Biochemist: The target is a bacterial DUF6883 domain-containing protein: MKLPAAERAVIESAKIRDYLLSTSHPVGRFKAPFFASLGYTSANWHRLEADLRDLAISGDTEPGHDSPYGQKYEIRGTLKSPSGKLAEVVTIWIILFGGDVPQFVTAFPGETT

The starting minibinder is: DNLKRRTTKNLVKKAEKALKKRGGKSEELKSILKVMKEYLEKGSESLDVEEIEELIYRFEEQQ

A model of the two together, with the target as the first chain:
């Protein structure tokens, strides 16, 4: 199925610049090496945002874990990264109860098994 | 605010259990626990509960 209203999805720039790509964030720093190995940097953070947005539009979407804040969705897909490497990723989105557009929650490296 | 605090308390329990299963050897879980406990004690405004929940689910689903 497709993510509802995917073309209007919201991705906070701070979630990209100051969390996923940050080597100093107390929690996000555990994700930053994965994205760095693909060629995503703070200087080209717009590329990661664009790639995540494209995945939300075209990706294979499943319902996510239950949340008291809204409906979560899980989207698996392949990133064609700035380095030329292909990487499997899992992205998590939420439509807050009372809202009508998805908001980006986080992304993980994909798993082959 | 009360939902967020209750949710965070439950997540602390889950993260502590996940860390114990790993013999206390996960810097990521330790960091996750630290930010949650700081939120519960000091009211940190930057805690993203939805993201933390996804992180903990991922640790719980390890085979």
């Amino acid at each position: 199925m497709k993510l509802p209203a995917a073309e209007r999805a919201v991705i906070e720039s701070a979630k990209i610049r100051d969390y996923l790509l940050s080597t100093s964030h107390p929690v996000g720093r555990f994700k930053a090496p994965f994205f760095a190995s693909l060629g995503y940097t703070s200087a080209n953070w717009h590329r990661l945002e664009a790639d995540l947005r494209d995945l939300a539009i075209s990706g294979d979407t499943e319902p996510g874990h239950d949340s008291p804040y809204g409906q979560k969705y899980e989207i698996r897909g392949t990133l064609k990264s700035p380095s030329g490497k292909l990487a499997e990723v899992v992205t998590i989105w939420i439509i807050l109860f009372g809202g009508d557009v998805p908001q980006f929650v986080t992304a993980f490296p994909g798993e082959t098994t | 605010d009360n939902l967020k605090r209750r949710t965070t308390k439950n997540l602390v329990k889950k993260a502590e259990k996940a860390l114990k299963k790993r013999g206390g050897k996960s810097e990521e879980l330790k960091s996750i626990l630290k930010v949650m406990k700081e939120y519960l004690e000091k009211g940190s405004e930057s805690l993203d509960v939805e993201e933390i929940e996804e992180l903990i689910y991922r640790f719980e689903e390890q085979q």

All structures and binding effects here are computed, not measured.

What do E28I, E51M and E54Y do to binding?

Structural biologist: The binder's Glu28 rests on the target's Phe30, and Glu51 hydrogen-bonds to the target's Tyr19. Glu54 hydrogen-bonds to the target's His65 and salt-bridges its Lys72. The mutant is predicted to impair binding. Ile28 and Met51 keep their aromatic neighbours and Tyr54 reaches the target's Glu74, but the lost polar bonds may matter more.

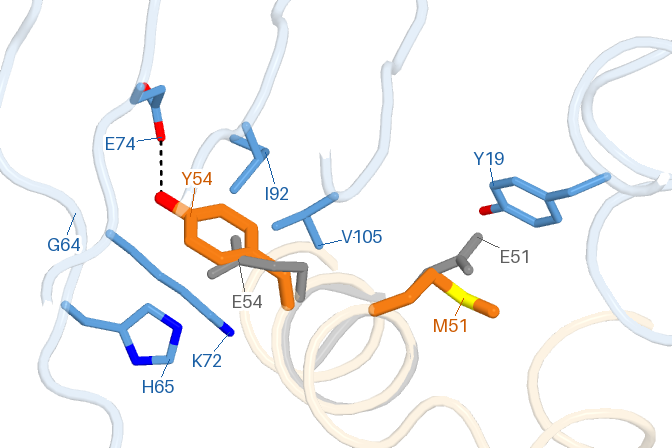
E54Y and E51M near the target's Tyr19, His65, Lys72 and Glu74, with old side chains gray, new ones orange and target residues blue. Dashes in these pictures mark polar contacts in a single prediction; the text goes by what most predictions agree on, which may be fewer bonds.

Biochemist: What is the outlook for complex formation with E27K, S31T and E54W?

Structural biologist: The binder's Glu27 and Ser31 both touch the target's Phe30, while Glu54 sits against its Lys72, Ile92 and Phe108. Complex formation is predicted to be strongly disfavoured. No reliable binding mode emerges, so crowding by tryptophan is only a guess.

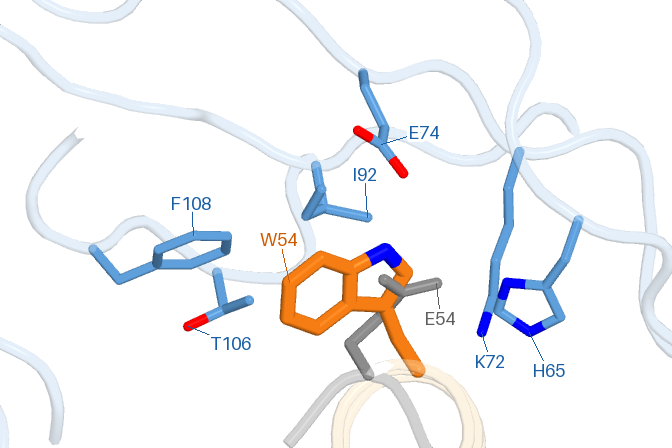
E54W with the target's His65, Lys72, Ile92 and Phe108.

Biochemist: Is predicted binding enhanced by S31A, L55S and R58Y?

Structural biologist: Ser31, in the binder's second helix, meets the target's Phe30; Leu55 and Arg58, in the third, lie on its Phe108. Yes, predicted binding is enhanced, and this becomes the current lead. Ala31 keeps its contact, Ser55 hydrogen-bonds to the target's Tyr19, and Tyr58 covers its Phe108 and Pro109. An aromatic ring plausibly suits that nonpolar patch, though the credit cannot be divided.

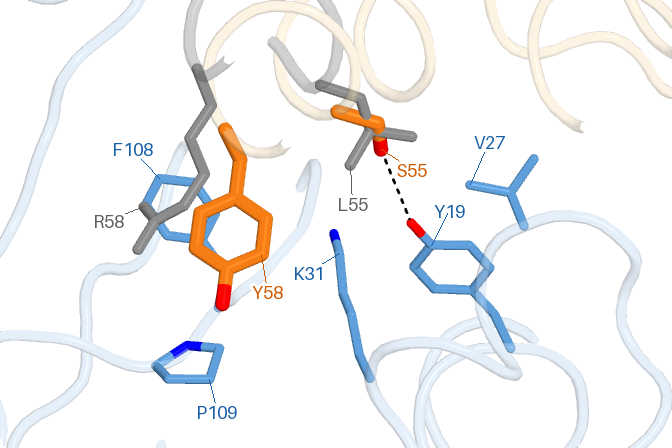
L55S and R58Y with the target's Tyr19, Phe108 and Pro109.

Biochemist: How do E28Q, E53K and E54L look?

Structural biologist: The binder's Glu28 touches the target's Phe30, and Glu53 and Glu54 both pair with its Lys72. Very poor: predicted binding deteriorates sharply, with no dependable placement on the target. Removing both acids beside that lysine could be responsible.

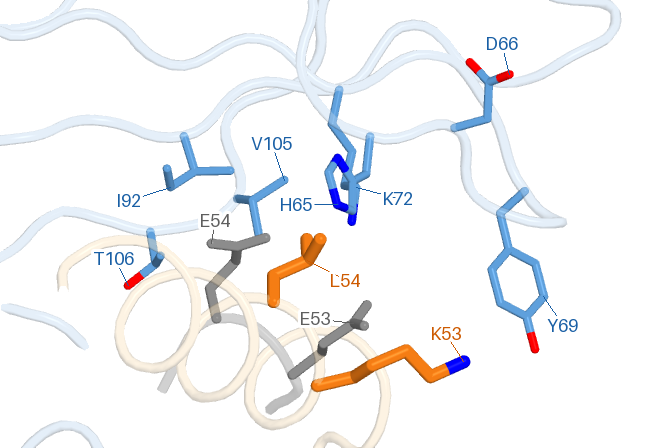
E54L and E53K with the target's His65, Lys72 and Ile92.

Biochemist: True or false: the mutant with E50K, E51R and F59Y is predicted to bind less tightly than the current lead.

Structural biologist: The binder's Glu50 bonds to the target's Ser67 and Lys72 and lies against its Tyr69 and Ile94. Glu51 touches the target's Tyr19, and Phe59 its Phe30. True, predicted binding is far weaker. Lys50 keeps a backbone hydrogen bond to Lys72 but loses the salt bridge, Arg51 stays on Tyr19, and Tyr59 has no lasting contact. Positive charges probably suit this lysine-bearing surface poorly.

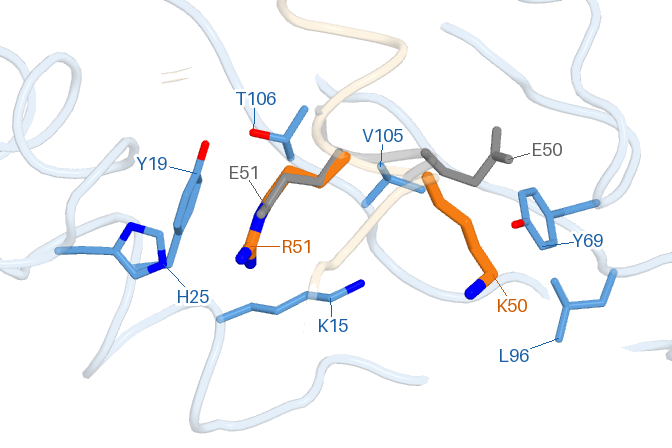
E50K and E51R with the target's Lys15, Tyr19 and Tyr69.

Biochemist: What effect do L3V, A31W and E50W have?

Structural biologist: The binder's Leu3 lies on the target's Pro68 and Tyr69, Ala31 on its Phe30, and Glu50 bonds to its Ser67 and Lys72. The changes are expected to impair binding. Val3 only grazes Tyr69, Trp31 reaches the target's Pro26 and Arg29, and Trp50 settles on its Ile94, Leu96 and Val105. The added nonpolar contact apparently cannot replace the glutamate's bonds.

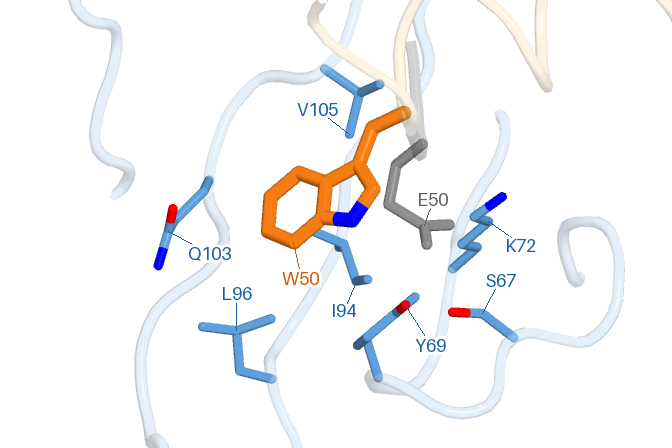
E50W with the target's Ser67, Lys72, Ile94, Leu96 and Val105.

Biochemist: What happens to complex formation with K4H, D48Y and E51K?

Structural biologist: The backbone of the binder's Lys4 hydrogen-bonds to the target's Tyr69. Asp48, in a binder loop, pairs with the target's Lys15, and Glu51 touches its Tyr19. The complex is predicted to be heavily disfavoured. His4 still bonds to Tyr69, but Tyr48 finds no stable partner and Lys51 lies against Lys15. Trading attraction for repulsion there is a likely cost.

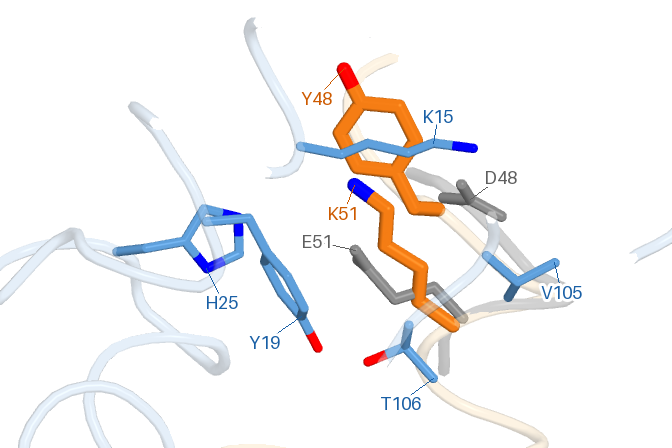
E51K and D48Y with the target's Lys15 and Tyr19.

Biochemist: Are E51F, E53H and E54Y expected to enhance binding?

Structural biologist: The binder's Glu51 touches the target's Tyr19, while Glu53 and Glu54 salt-bridge its Lys72. No, predicted binding is greatly diminished. Phe51 spreads from Tyr19 to the target's Val27, His53 hydrogen-bonds to Lys72, and Tyr54 bonds to the target's His65 and Glu74. Yet both salt bridges go, as does the backbone bond from the binder's Glu50 to Lys72, suggesting that the rings disturb the fit.

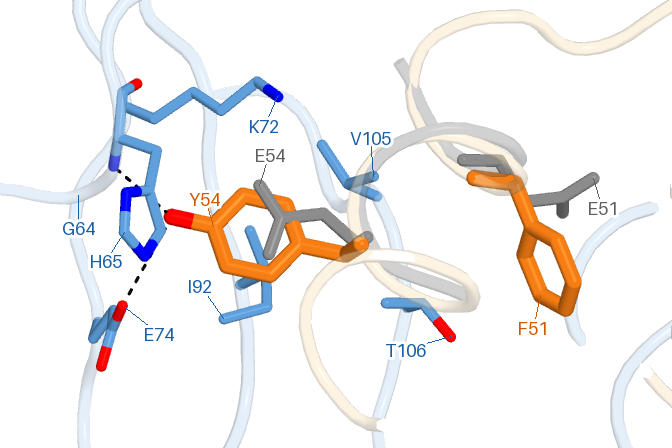
E54Y and E51F with the target's His65, Lys72, Glu74 and Thr106.

Biochemist: How about V49I, E54S and E61D?

Structural biologist: The binder's Val49 rests on the target's Tyr69, Glu54 bonds to its His65 and Lys72, and Glu61 has no consistent partner. Promising: modelled binding improves, making this the current lead. Ile49 stays on Tyr69, Ser54 hydrogen-bonds to Lys72, and Asp61 takes up the bond to His65, despite the target's Glu74 nearby. A small polar residue at 54 may let the helix seat better, though none of these changes is isolated.

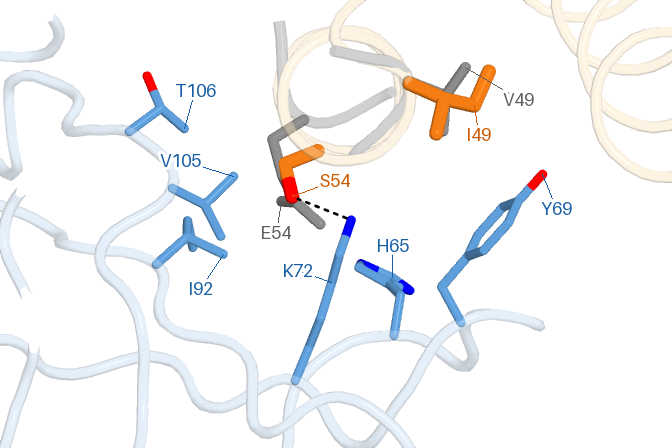
E54S and V49I with the target's Tyr69, Lys72 and Ile92.

Biochemist: True or false: the mutant with L3V alone is predicted to bind less tightly than the current lead.

Structural biologist: The binder's Leu3 touches the target's Pro68 and Tyr69. False; computed binding is roughly equal, and leucine stays. Val3 keeps Pro68, while the binder's Asp1 gains a hydrogen bond to Tyr69. This suggests L3V was not the main problem in its earlier combination.

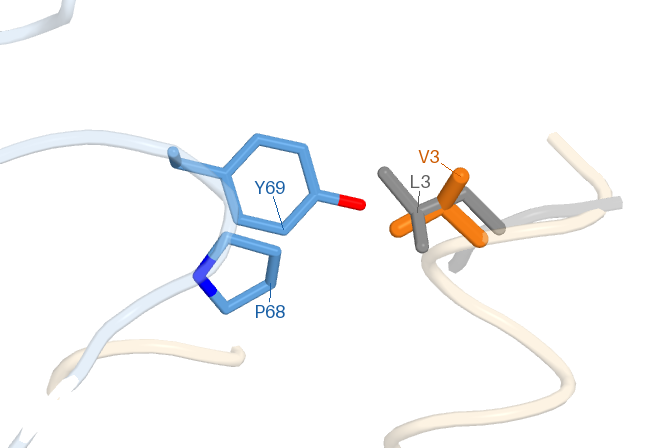
L3V with the target's Pro68 and Tyr69.

Biochemist: What do I32P, E50D and E53Y do?

Structural biologist: The binder's Ile32 contacts the target's Val27, while Glu50 and Glu53 each bond to its Ser67 and Lys72. The changes severely impair predicted binding, leaving no trustworthy arrangement. Proline may disrupt the second helix, aspartate may fall short, and tyrosine removes a charge; these possibilities cannot be separated.

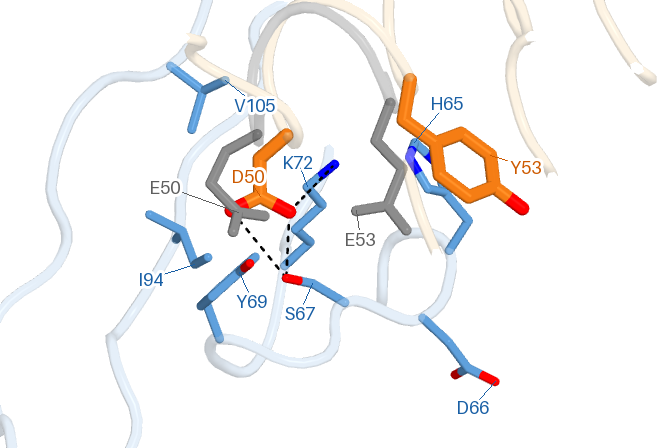
E50D and E53Y with the target's Ser67, Tyr69 and Lys72.

Biochemist: How should complex formation respond to E28F, D48I and S55A?

Structural biologist: The binder's Glu28 touches the target's Phe30, Asp48 pairs with its Lys15, and Ser55 meets its Phe108. Complex formation is predicted to be strongly disfavoured. The binder's position is too uncertain to read contacts, but losing the charge pair at 48 may contribute.

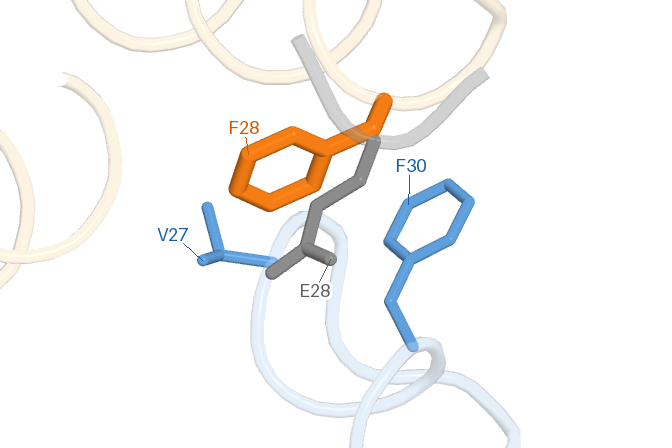
E28F with the target's Val27 and Phe30.

Biochemist: Is modelled binding enhanced with L3N, E51K and S54E?

Structural biologist: The binder's Leu3 covers the target's Pro68 and Tyr69, Glu51 hydrogen-bonds to its Tyr19, and Ser54 to its Lys72. No, it is much diminished in the prediction. Asn3 loses touch and Lys51 loses the hydrogen bond. Glu54 regains its salt bridge, apparently too little to compensate.

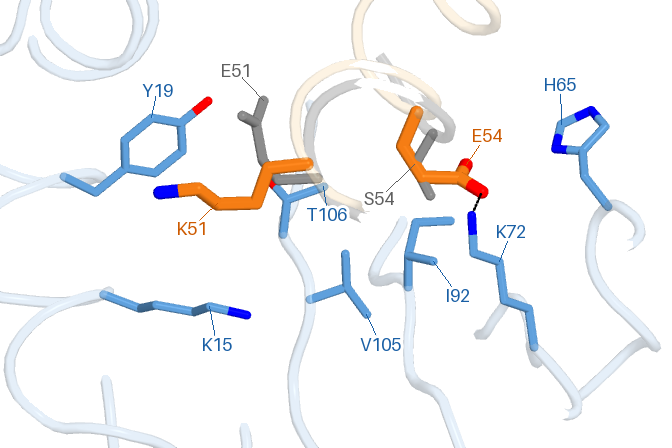
S54E and E51K with the target's Lys15, Tyr19 and Lys72.

Biochemist: How does Y57D look?

Structural biologist: The binder's Tyr57 leans on the target's His65. Promising: predicted binding improves, and this is now the current lead. Asp57 still touches His65, and the binder's Thr7 reaches the target's Tyr69, but other contacts disappear, so the contacts don't explain the gain. An acid may simply suit the neighbourhood of His65 and Lys72.

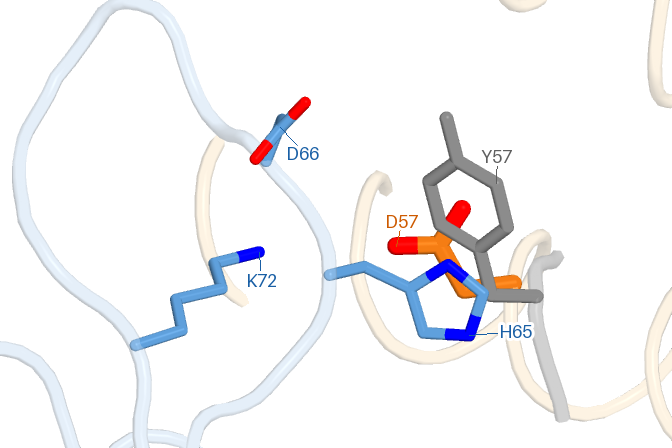
Y57D with the target's His65, Asp66 and Lys72.

Biochemist: True or false: the E27D mutant is predicted to bind less tightly than the current lead.

Structural biologist: The binder's Glu27 rests on the target's Phe30. False; predicted binding is about equal, and glutamate stays. Asp27 makes the same contact, so the extra length seems unnecessary.

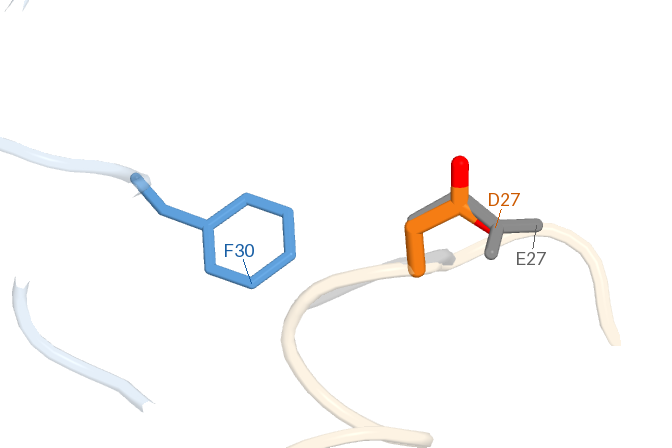
E27D with the target's Phe30.

Biochemist: What do D1S, S44D and E53K do to binding?

Structural biologist: The binder's Asp1 and Ser44 sit in loops without steady contacts, while Glu53 bonds to the target's Ser67 and Lys72. The changes are predicted to enhance binding, giving a new current lead. Ser1 and Asp44 remain unengaged. Lys53 hydrogen-bonds to the backbone of the target's Asp66, despite the like charge of Lys72, and the binder's Glu50 regains its bonds to Ser67 and Lys72. That may make an acid at 53 dispensable. The earlier mutant containing E53K also carried E28Q and E54L, so context probably matters.

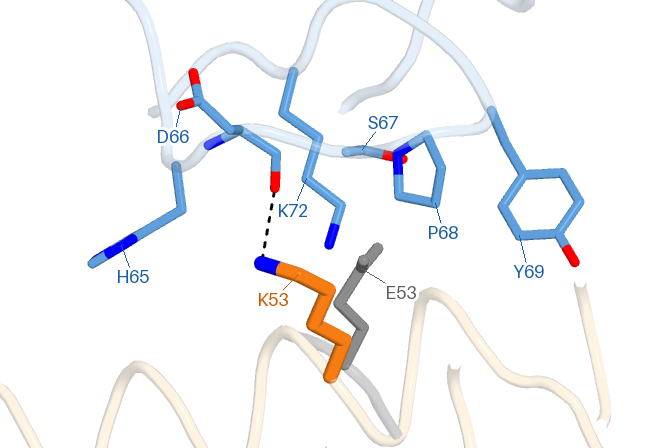
E53K with the target's Asp66, Ser67 and Lys72.

Biochemist: Which design is best overall?

Structural biologist: That last mutant, which carries D1S, S31A, S44D, V49I, E53K, E54S, L55S, Y57D, R58Y and E61D. It has a confidently modelled interface and is predicted to bind far better than the start: SNLKRRTTKNLVKKAEKALKKRGGKSEELKAILKVMKEYLEKGDESLDIEEIKSSIDYFEDQQ

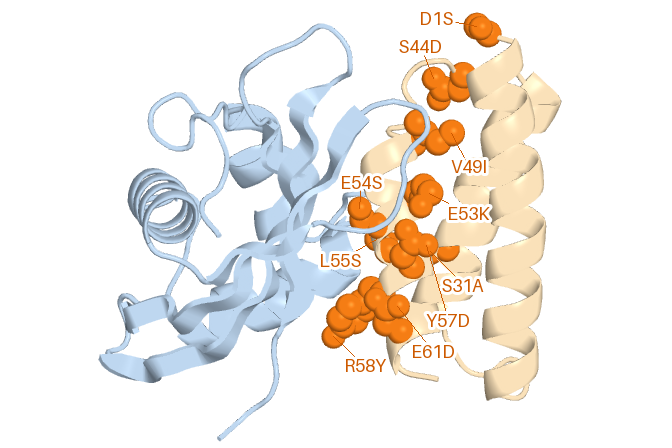
The final complex, with the target pale blue, the binder pale orange and side chains that differ from the start as orange spheres.

Biochemist: What does this target want from a binder?

Structural biologist: The predictions favour an interface centred on the binder's third helix and the loop before it, keeping Asp48 for the target's Lys15, Glu50 for its Ser67 and Lys72, and Glu51 for its Tyr19. They also favour a small polar residue at binder position 54, aspartates at 57 and 61 beside the target's His65, and tyrosine at 58 over its Phe108 and Pro109. Position 53 can take lysine when it reaches the target's Asp66 backbone.

Around that centre, nonpolar binder residues at 3 and 49 cover the target's Tyr69, those at 32, 35 and 52 its Val27, and Ala31 its Phe30, alongside acids at 27 and 28. The predictions argue against positive charge at 50 or 51, bulky hydrophobic residues at 48, 50, 51 or 54, and proline in the second helix. Most of this evidence comes from combined changes, so single-position preferences remain inferences.